The target was a bacterial thioredoxin-dependent peroxiredoxin, an enzyme that reduces peroxides. Its binding site spanned several helices and the loops between them, and the binder was a 63-residue minibinder. All structures and outcomes here were computed predictions, not measurements, and real binding may differ.

Target sequence: MLQDKLQTLKKQIYQNMSKDQTENFDKQVKELKDNNFADKSLKVGDEIPKFSLQNAKGETLNISEVLKDGAVIISFYRGGWCPYCNLELRSLQQSLPEFEKYGAKLIAISPEKPDNSLSTVEKNELKFEVLSDTDNNVARKFGIVYEFPEYLENTYNGFGLDLKEHNNSKKIELPIPATYVINQQGVIQYAFAEEDYTLRANMEDIIEALKAL

Starting binder sequence: MTLEEKKKYEFLKELAKKFPGAKLEKEYPDGTIKLIEEGKKYLVFYSKNEKDNYKGLSYIPFD

In silico complex, binder last:
């Protein structure tokens, strides 16, 4: 199960970090939860916004055109630098044939600039669309964008990661993890959105939602 | 080879003890390393400590 693998990964990461670093990771999640941040996200029954975004090849994808061919799964992720995101993307790729069995198209969206979205596609060997949402313009319409806390910047610099450069942005903003199943009318039929960035939707729940369409 | 490259090389040697016989396939701009060991693929995530020595944070298997 993806959630068990994510928990194992979290333990690995925390074992290699100081108490101060892990407390700051936990603090970020607690602050978002204490403010009920995920309550702002789009819910089952909501119509998604119209949008067009560039994929990893530099081609423009229009969501309304994609929906003409079937249901769509949208997964918002933070970036290929995030170990939890890579584990999710691999799990999505392994489940891709099952999604396609139900006529669904899988789309992953992040604030990564296009060159870094391409790197994410290549390193994870992804066969689904990966879109660059520069400045989180689309994710903000889903109500899932938060400001990255300054108290984590030194930790991320220690990873060798410059998020402003990685995302080609003046501000460091990230989506909370969110996964949606959307019918051909553009209406959300399944929604997962979590303040805890170490959690992701289970593939089985996505598949059950597709079966119910 | 720069001092930085030598430090990274020593880190990769230590990492190879965890993955005996692994080959570095590629390093990506975000610092992620892709390894192949006997047909199995892994992604490795790393950082530097206070002495600028590389260490692994975690890894995930591909399959």
């Amino acid at each position: 199960m993806l959630q068990d693998k994510l928990q194992t990964l979290k333990k690995q990461i925390y074992q290699n970090m100081s108490k101060d670093q892990t407390e700051n990771f936990d603090k970020q999640v607690k602050e978002l939860k204490d403010n009920n941040f995920a309550d702002k996200s789009l819910k089952v029954g909501d119509e998604i916004p119209k949008f067009s975004l560039q994929n990893a090849k530099g081609e423009t994808l229009n969501i309304s055109e994609v929906l003409k061919d079937g249901a769509v799964i949208i997964s918002f992720y933070r970036g290929g630098w995030c170990p939890y995101c890579n584990l999710e993307l691999r799990s999505l790729q392994q489940s891709l044939p099952e999604f396609e069995k139900y006529g669904a198209k899988l789309i992953a969206i992040s604030p990564e600039k296009p060159d870094n979205s391409l790197s994410t596609v290549e390193k994870n060997e992804l066969k689904f669309e990966v879109l660059s949402d520069t400045d989180n313009n689309v994710a903000r319409k889903f109500g899932i964008v938060y400001e990255f806390p300054e108290y984590l910047e030194n930790t991320y610099n220690g990873f060798g990661l410059d998020l402003k450069e990685h995302n080609n942005s003046k501000k460091i903003e990230l989506p909370i993890p969110a996964t949606y199943v959307i019918n051909q009318q553009g209406v959300i039929q399944y929604a997962f959105a979590e303040e805890d960035y170490t959690l992701r939707a289970n593939m089985e729940d996505i598949i059950e939602a597709l079966k119910a369409l | 080879m720069t001092l930085e490259e030598k430090k990274k090389y020593e880190f990769l040697k230590e990492l190879a003890k965890k993955f005996p016989g692994a080959k570095l396939e590629k390093e990506y701009p975000d610092g992620t390393i892709k390894l192949i060991e006997e047909g199995k693929k892994y992604l490795v995530f790393y950082s530097k400590n206070e002495k600028d020595n590389y260490k692994g944070l975690s890894y995930i298997p591909f399959d």

The target offered nonpolar surface at L9, I13, P83, L87 and F159, exposed loop backbone, and a charged stretch containing E122, K123 and E125. The binder met this surface with four strands and adjoining loops. Each mutant was made from the best design so far and compared with it, beginning with the starting binder.

In the T32->E mutant, the predicted interaction with the target was weakened. Binder T32, on strand 2, had hydrogen-bonded to target K123 and packed against it. Glutamate replaced both contacts with a salt bridge to the same lysine. A compact, strand-favoring threonine probably suited this spot better than a flexible charged side chain that is costly to strip of water. T32 stayed.

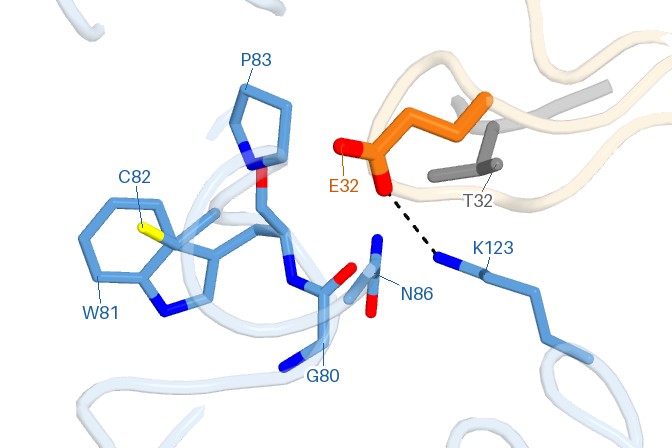
Binder T32->E near target W81, P83, N86 and K123, with the old side chain gray, the new one orange and target residues blue. Throughout, dashed lines are the polar contacts of just the one model drawn; the discussion ignores those that don't recur across predictions.

The combination K34->L/S47->T/F62->L amounted to a neutral change for predicted binding. On strand 2, leucine gave up binder K34's salt bridge to target E125 and its hydrogen bond to the target K123 backbone. Binder T47, on strand 3, lay against target F159 as serine had. In the terminal loop, binder L62 held on to target R90 but let go of Q94, N124 and E125. New packing of binder L43 against target K123, and of binder L57 against target I13 and M17, may have offset the losses. None of the mutations was kept.

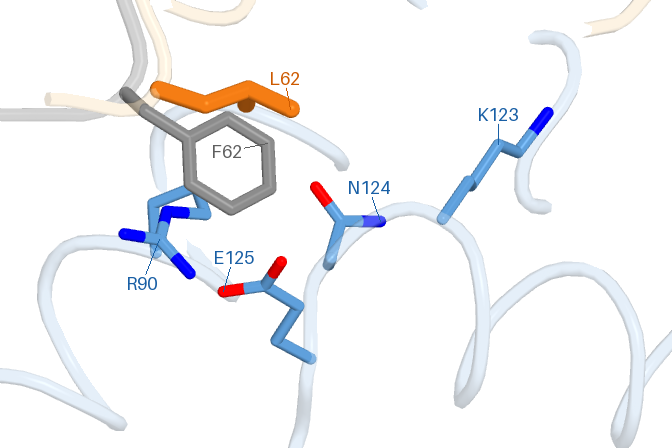
Binder F62->L beside target R90, K123, N124 and E125.

Taken together, S47->T/F62->Y/D63->K pushed predicted binding downward. This time binder T47 lost its hold on target F159. Binder Y62 hydrogen-bonded to the backbone of target K123, while binder K34 stopped doing so, and the backbone bonds from position 62 to target R90 and Q94 disappeared, although binder P61 picked up R90. The binder's last residue only grazed the target with either charge. The tyrosine hydroxyl may have rearranged a network that was already satisfied, but no single mutation could be blamed, and all were dropped.

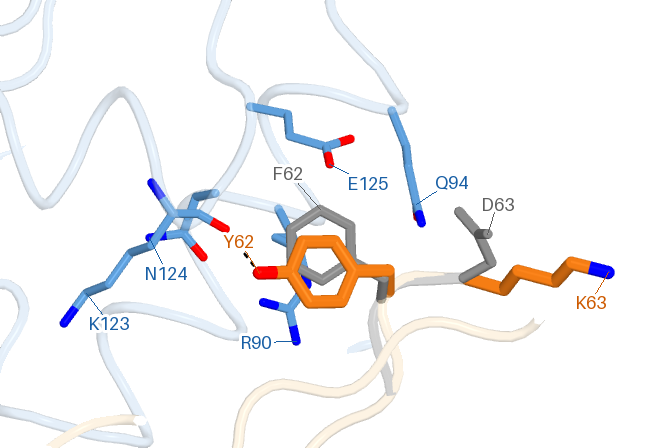
Binder F62->Y/D63->K with target R90, Q94, K123, N124 and E125.

Computationally, the binder carrying K34->M/L43->T/Y59->K bound less favorably than the best design so far. Methionine could not reproduce binder K34's polar links to target K123 and E125. On strand 3, binder T43 exchanged packing against target N86 for a hydrogen bond to R90. On strand 4, binder K59 kept the backbone bond to target Q12 but lacked the tyrosine's packing. The salt bridge from binder K26 to target E122 also went. The new hydrogen bond apparently could not repay these scattered losses, and the mutant was set aside.

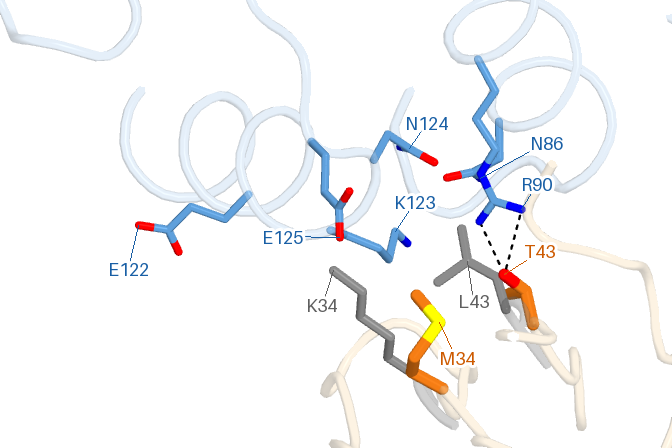
Binder K34->M/L43->T with target N86, R90 and E122 through E125.

According to the prediction, F45->H/S58->A/I60->L made the binder better at holding the target. Binder F45, on strand 3, had simply rested against target P83 and N86. Histidine still offered a flat ring, now against target C82 and P83, and added hydrogen bonds to N86 and the W81 backbone. On strand 4, binder A58 kept target I13 but lost Q12, while binder L60 lay against target L9 and P83. A polar ring meeting polar partners was a plausible source of the gain, although the histidine was never tested alone. All three mutations were carried forward.

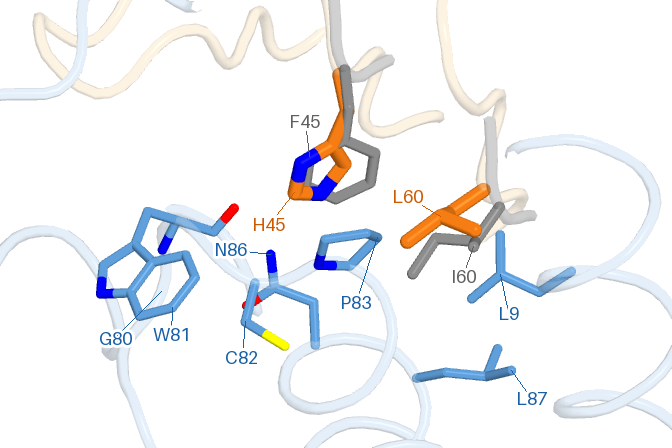
Binder F45->H/I60->L with target L9, W81, C82, P83, N86 and L87.

The predicted binding outcome for G31->N, relative to the best design so far, was a gain. Binder G31, on strand 2, had made no lasting contact. Asparagine hydrogen-bonded to the backbone of target F159 and packed against L161. Binder H45 also settled against target W81, and binder L57 against target N16. The short amide seemed well suited to a loop presenting both backbone polar groups and a nonpolar side chain. N31 was kept.

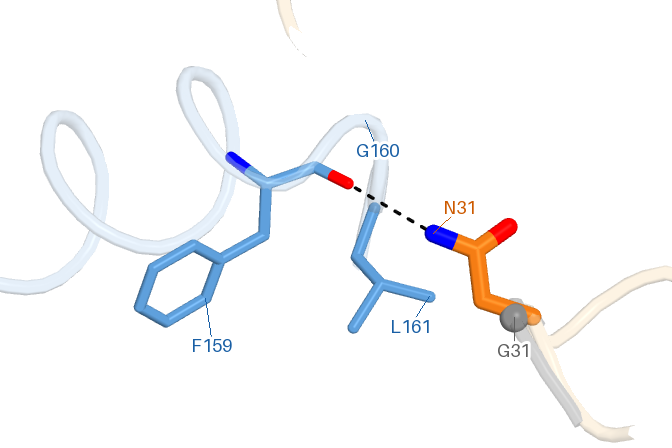
Binder G31->N beside target F159, G160 and L161.

In the L3->E/D30->G/L60->I mutant, the modelled interaction was preserved. Binder position 3, on the first helix, made no stable contact before or after. Binder D30, in a loop, had bonded to the target W81 backbone, packed against W81 and H166 and paired with K123, but it also sat near the like charge of target E112. Glycine removed the attractions and the repulsion together, while neighboring binder P29 gained contacts with target S119 and K123, which may explain the balance. Binder I60 still touched target L9 and P83. The mutations were not adopted.

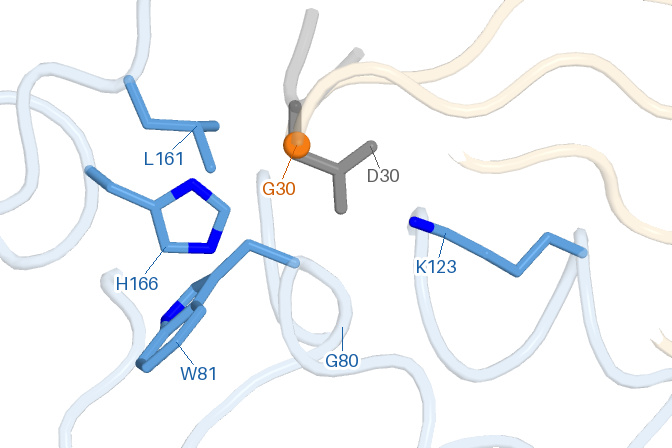
Binder D30->G with target G80, W81, K123, L161 and H166.

Y42->I/D52->G/Y59->E could be thought of as neutral for predicted binding. Binder positions 42 and 52, on strands 3 and 4, had no persistent target contact in either form. Binder Y59 had reached target Q12 through its backbone, and glutamate also hydrogen-bonded to Q12. Since the tyrosine ring no longer packed there in this background, there was probably little to lose. The best design so far was unchanged.

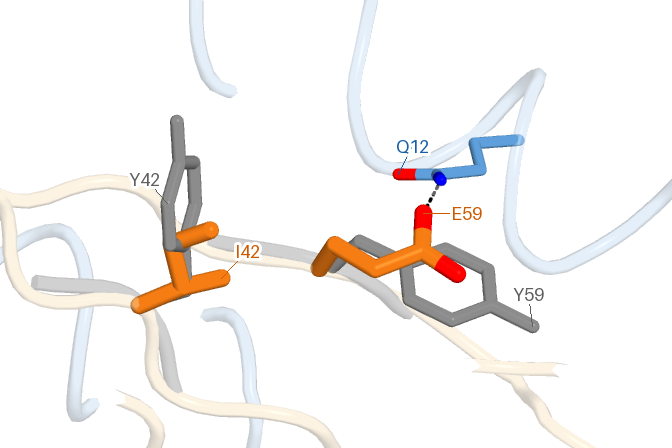
Binder Y59->E/Y42->I, with target Q12 drawn.

Basically, N31->S moved predicted binding downward. Serine retained the hydrogen bond to the target F159 backbone but did not pack against L161. Binder K48 lost its backbone pairing with target F159 and G160, and binder L57 lost its packing with target N16. The hydrogen bond alone thus seemed insufficient, and asparagine's extra bulk may have helped seat the target loop against strand 3. N31 stayed.

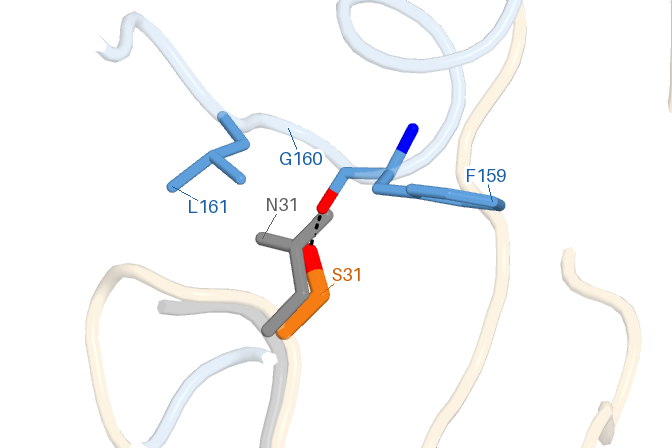
Binder N31->S next to target F159, G160 and L161.

Computationally, the binder carrying N31->I bound far less favorably than the best design so far. No reliable bound arrangement emerged, so its contacts could not be read. Isoleucine has no side-chain group to replace the hydrogen bond to the target F159 backbone, and its branching may have crowded the loop. Nonpolar bulk near target L161 appeared to be no substitute for the amide, and the mutation was discarded.

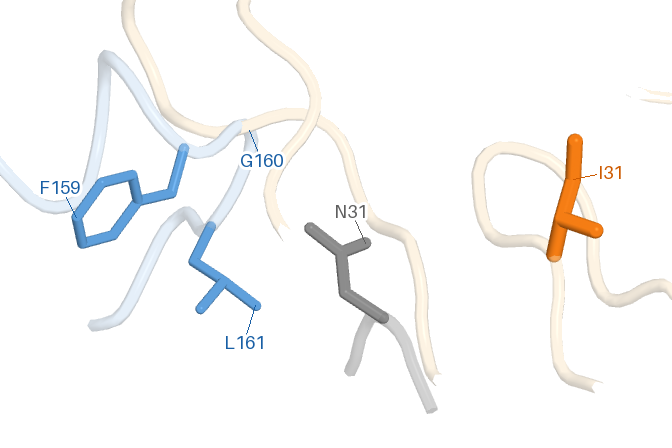
Binder N31->I laid onto the earlier design's pose, with target F159, G160 and L161.

According to the prediction, Y42->I alone left the binder no better or worse at holding the target. Neither side chain engaged the target from this strand 3 position. The backbone hydrogen bond from binder F62 to target Q94 disappeared without evident cost, suggesting that it contributed little. Y42 was retained.

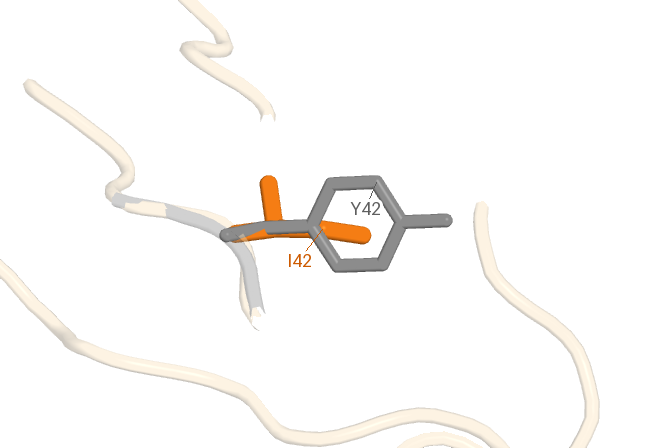
Binder Y42->I, with no target residue close enough to be drawn.

For D30->G/Y59->E/L60->I, the computed outcome against the best design so far was a wash. Glycine again gave up the aspartate's bonds, while binder Y28 gained packing with target E122 and binder P29 engaged target S119 and K123. Binder E59 bonded to target Q12, and binder I60 covered the same patch as leucine. The loop seemed able to compensate through neighboring residues. Nothing was carried forward.

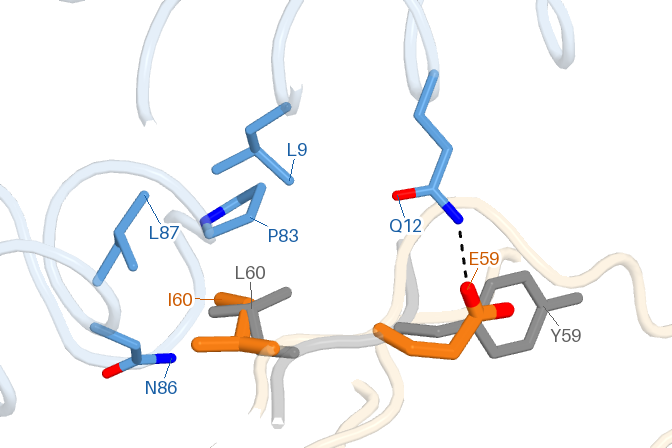
Binder L60->I/Y59->E with target L9, Q12, P83, N86 and L87.

With L60->I alone, the predicted interaction was maintained. Both isomers packed against target L9, P83 and L87, so this hydrophobic patch appeared indifferent to where the side chain branched. Because the mutation restored the starting residue, it also suggested that the earlier triple mutant owed its gain to binder H45, A58 or both. L60 remained in place.

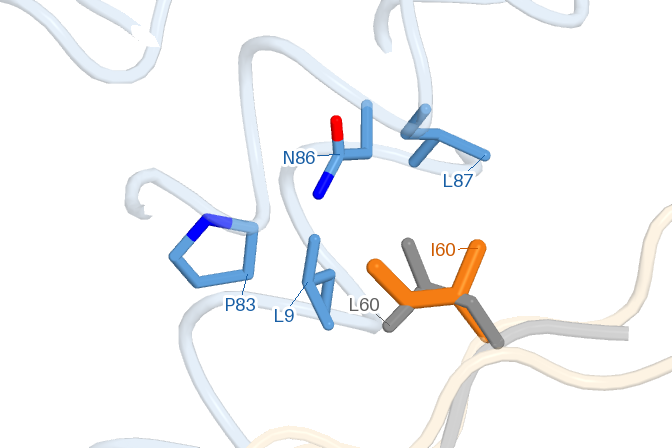
Binder L60->I among target L9, P83, N86 and L87.

D30->G/N49->D/Y59->E read as a neutral change for modelled binding. Binder position 49, on strand 3, only brushed target G158 as either amide or acid, and binder E59 kept a link to target Q12. The new contacts of binder Y28 and P29 returned with G30, while binder K34 lost its bond to the target E122 backbone and its packing with K123. Gains and losses apparently cancelled, and the mutant was not kept.

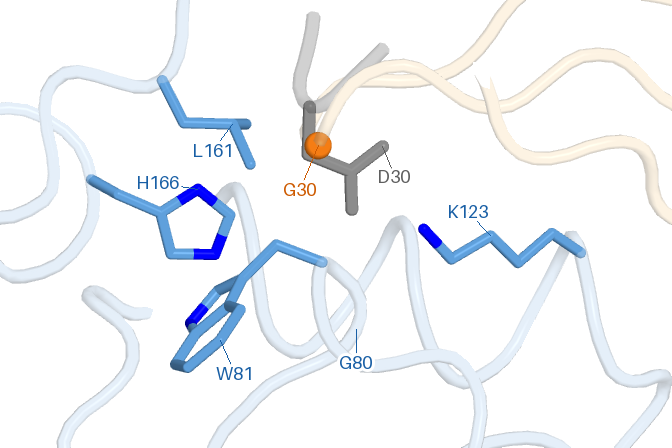
Binder D30->G near target G80, W81, K123, L161 and H166.

In effect, D30->G/N49->D/L60->I pushed predicted binding neither up nor down. Binder D49 stayed at the fringe by target G158, and binder I60 packed against target L9, P83 and L87. Around G30 the same exchange recurred, with binder Y28 and P29 gaining contacts and K34 losing some. This supported the idea that aspartate's bonds offered little net advantage over a glycine loop. The best design so far stood.

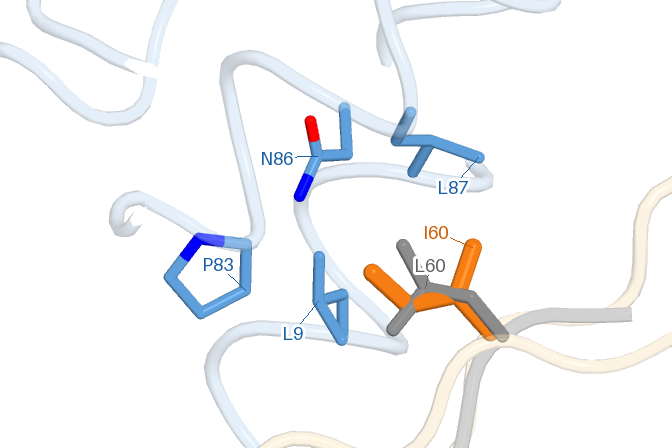
Binder L60->I facing target L9, P83, N86 and L87.

Computationally, the binder carrying E5->D bound comparably to the best design so far. Binder position 5 lay on the first helix, and neither acid made a sustained target contact. Shortening the side chain while keeping its charge presumably left the interface alone, and E5 was retained.

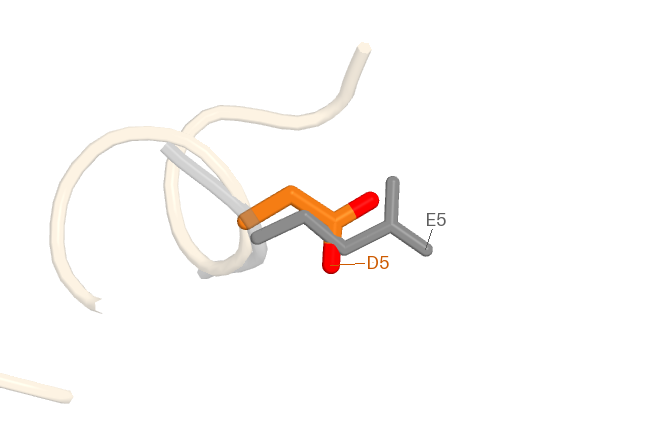
Binder E5->D, with no target residue near enough to be shown.

According to the prediction, D30->Y/T32->N/G56->S made the binder far worse at holding the target. Binder Y30 packed against target G80, W81, L161 and H166 and hydrogen-bonded to E112, N116 and H166, but lost the K123 salt bridge and the W81 backbone bond. Binder N32 still bonded to target K123, and binder S56, on strand 4, only skimmed target N16, as glycine had. Binder N31 lost its packing with target L161, perhaps displaced by the large ring. The contacts did not explain the size of the drop, and the mutations, whose effects could not be separated, were all discarded.

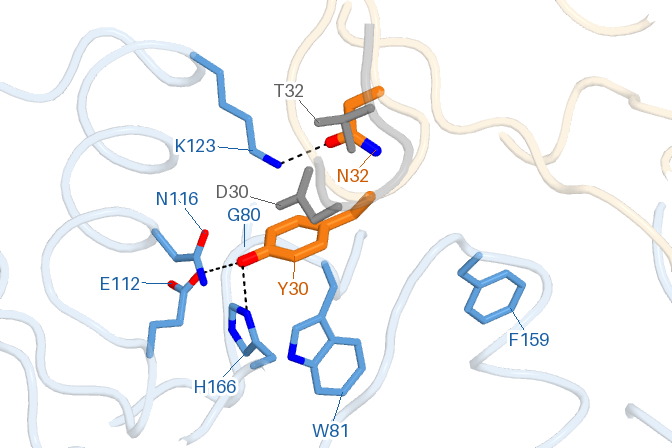
Binder D30->Y/T32->N with target G80, W81, E112, N116, K123, F159 and H166.

The best design overall carried G31->N/F45->H/S58->A/I60->L. It was predicted to bind far better than the starting binder, with a confidently modelled interface.

Final binder sequence: MTLEEKKKYEFLKELAKKFPGAKLEKEYPDNTIKLIEEGKKYLVHYSKNEKDNYKGLAYLPFD

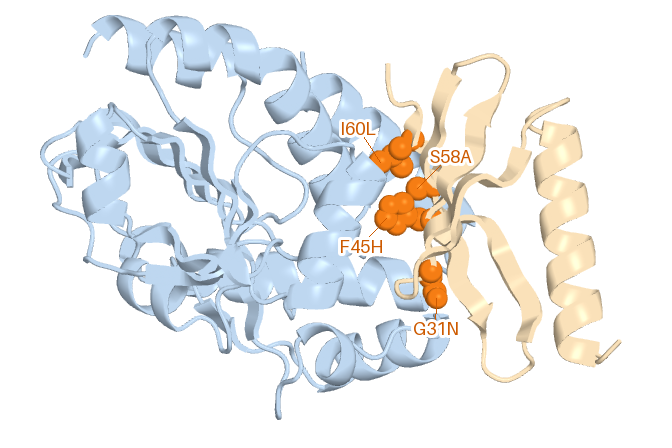
The final complex, with the target pale blue, the binder pale orange and side chains that differ from the start as orange spheres.

The predictions favored a binder that combined hydrogen bonds to the target's loop backbone with close packing. The clearest case was asparagine at binder position 31, against target F159 and L161, where glycine and serine were worse and isoleucine far worse. Histidine at binder 45 played a similar role among target W81, C82, P83 and N86, although its benefit was not separated from that of alanine at binder 58, beside target I13. Either leucine or isoleucine at binder 60 suited the patch of target L9, P83 and L87. Along the target's charged stretch, threonine was preferred to glutamate at binder 32, binder lysines 26, 34 and 41 paired with target E122 and E125, and binder F62 covered target R90, N124 and E125.

The substitutions tried at binder positions 3, 5, 42, 49 and 52 made little predicted difference, as did glycine at 30 and glutamate at 59. Beyond replacing N31 or putting glutamate at 32, the predictions disfavored the combinations that placed tyrosine at binder 30 or 62, or that removed K34, L43 and Y59 together.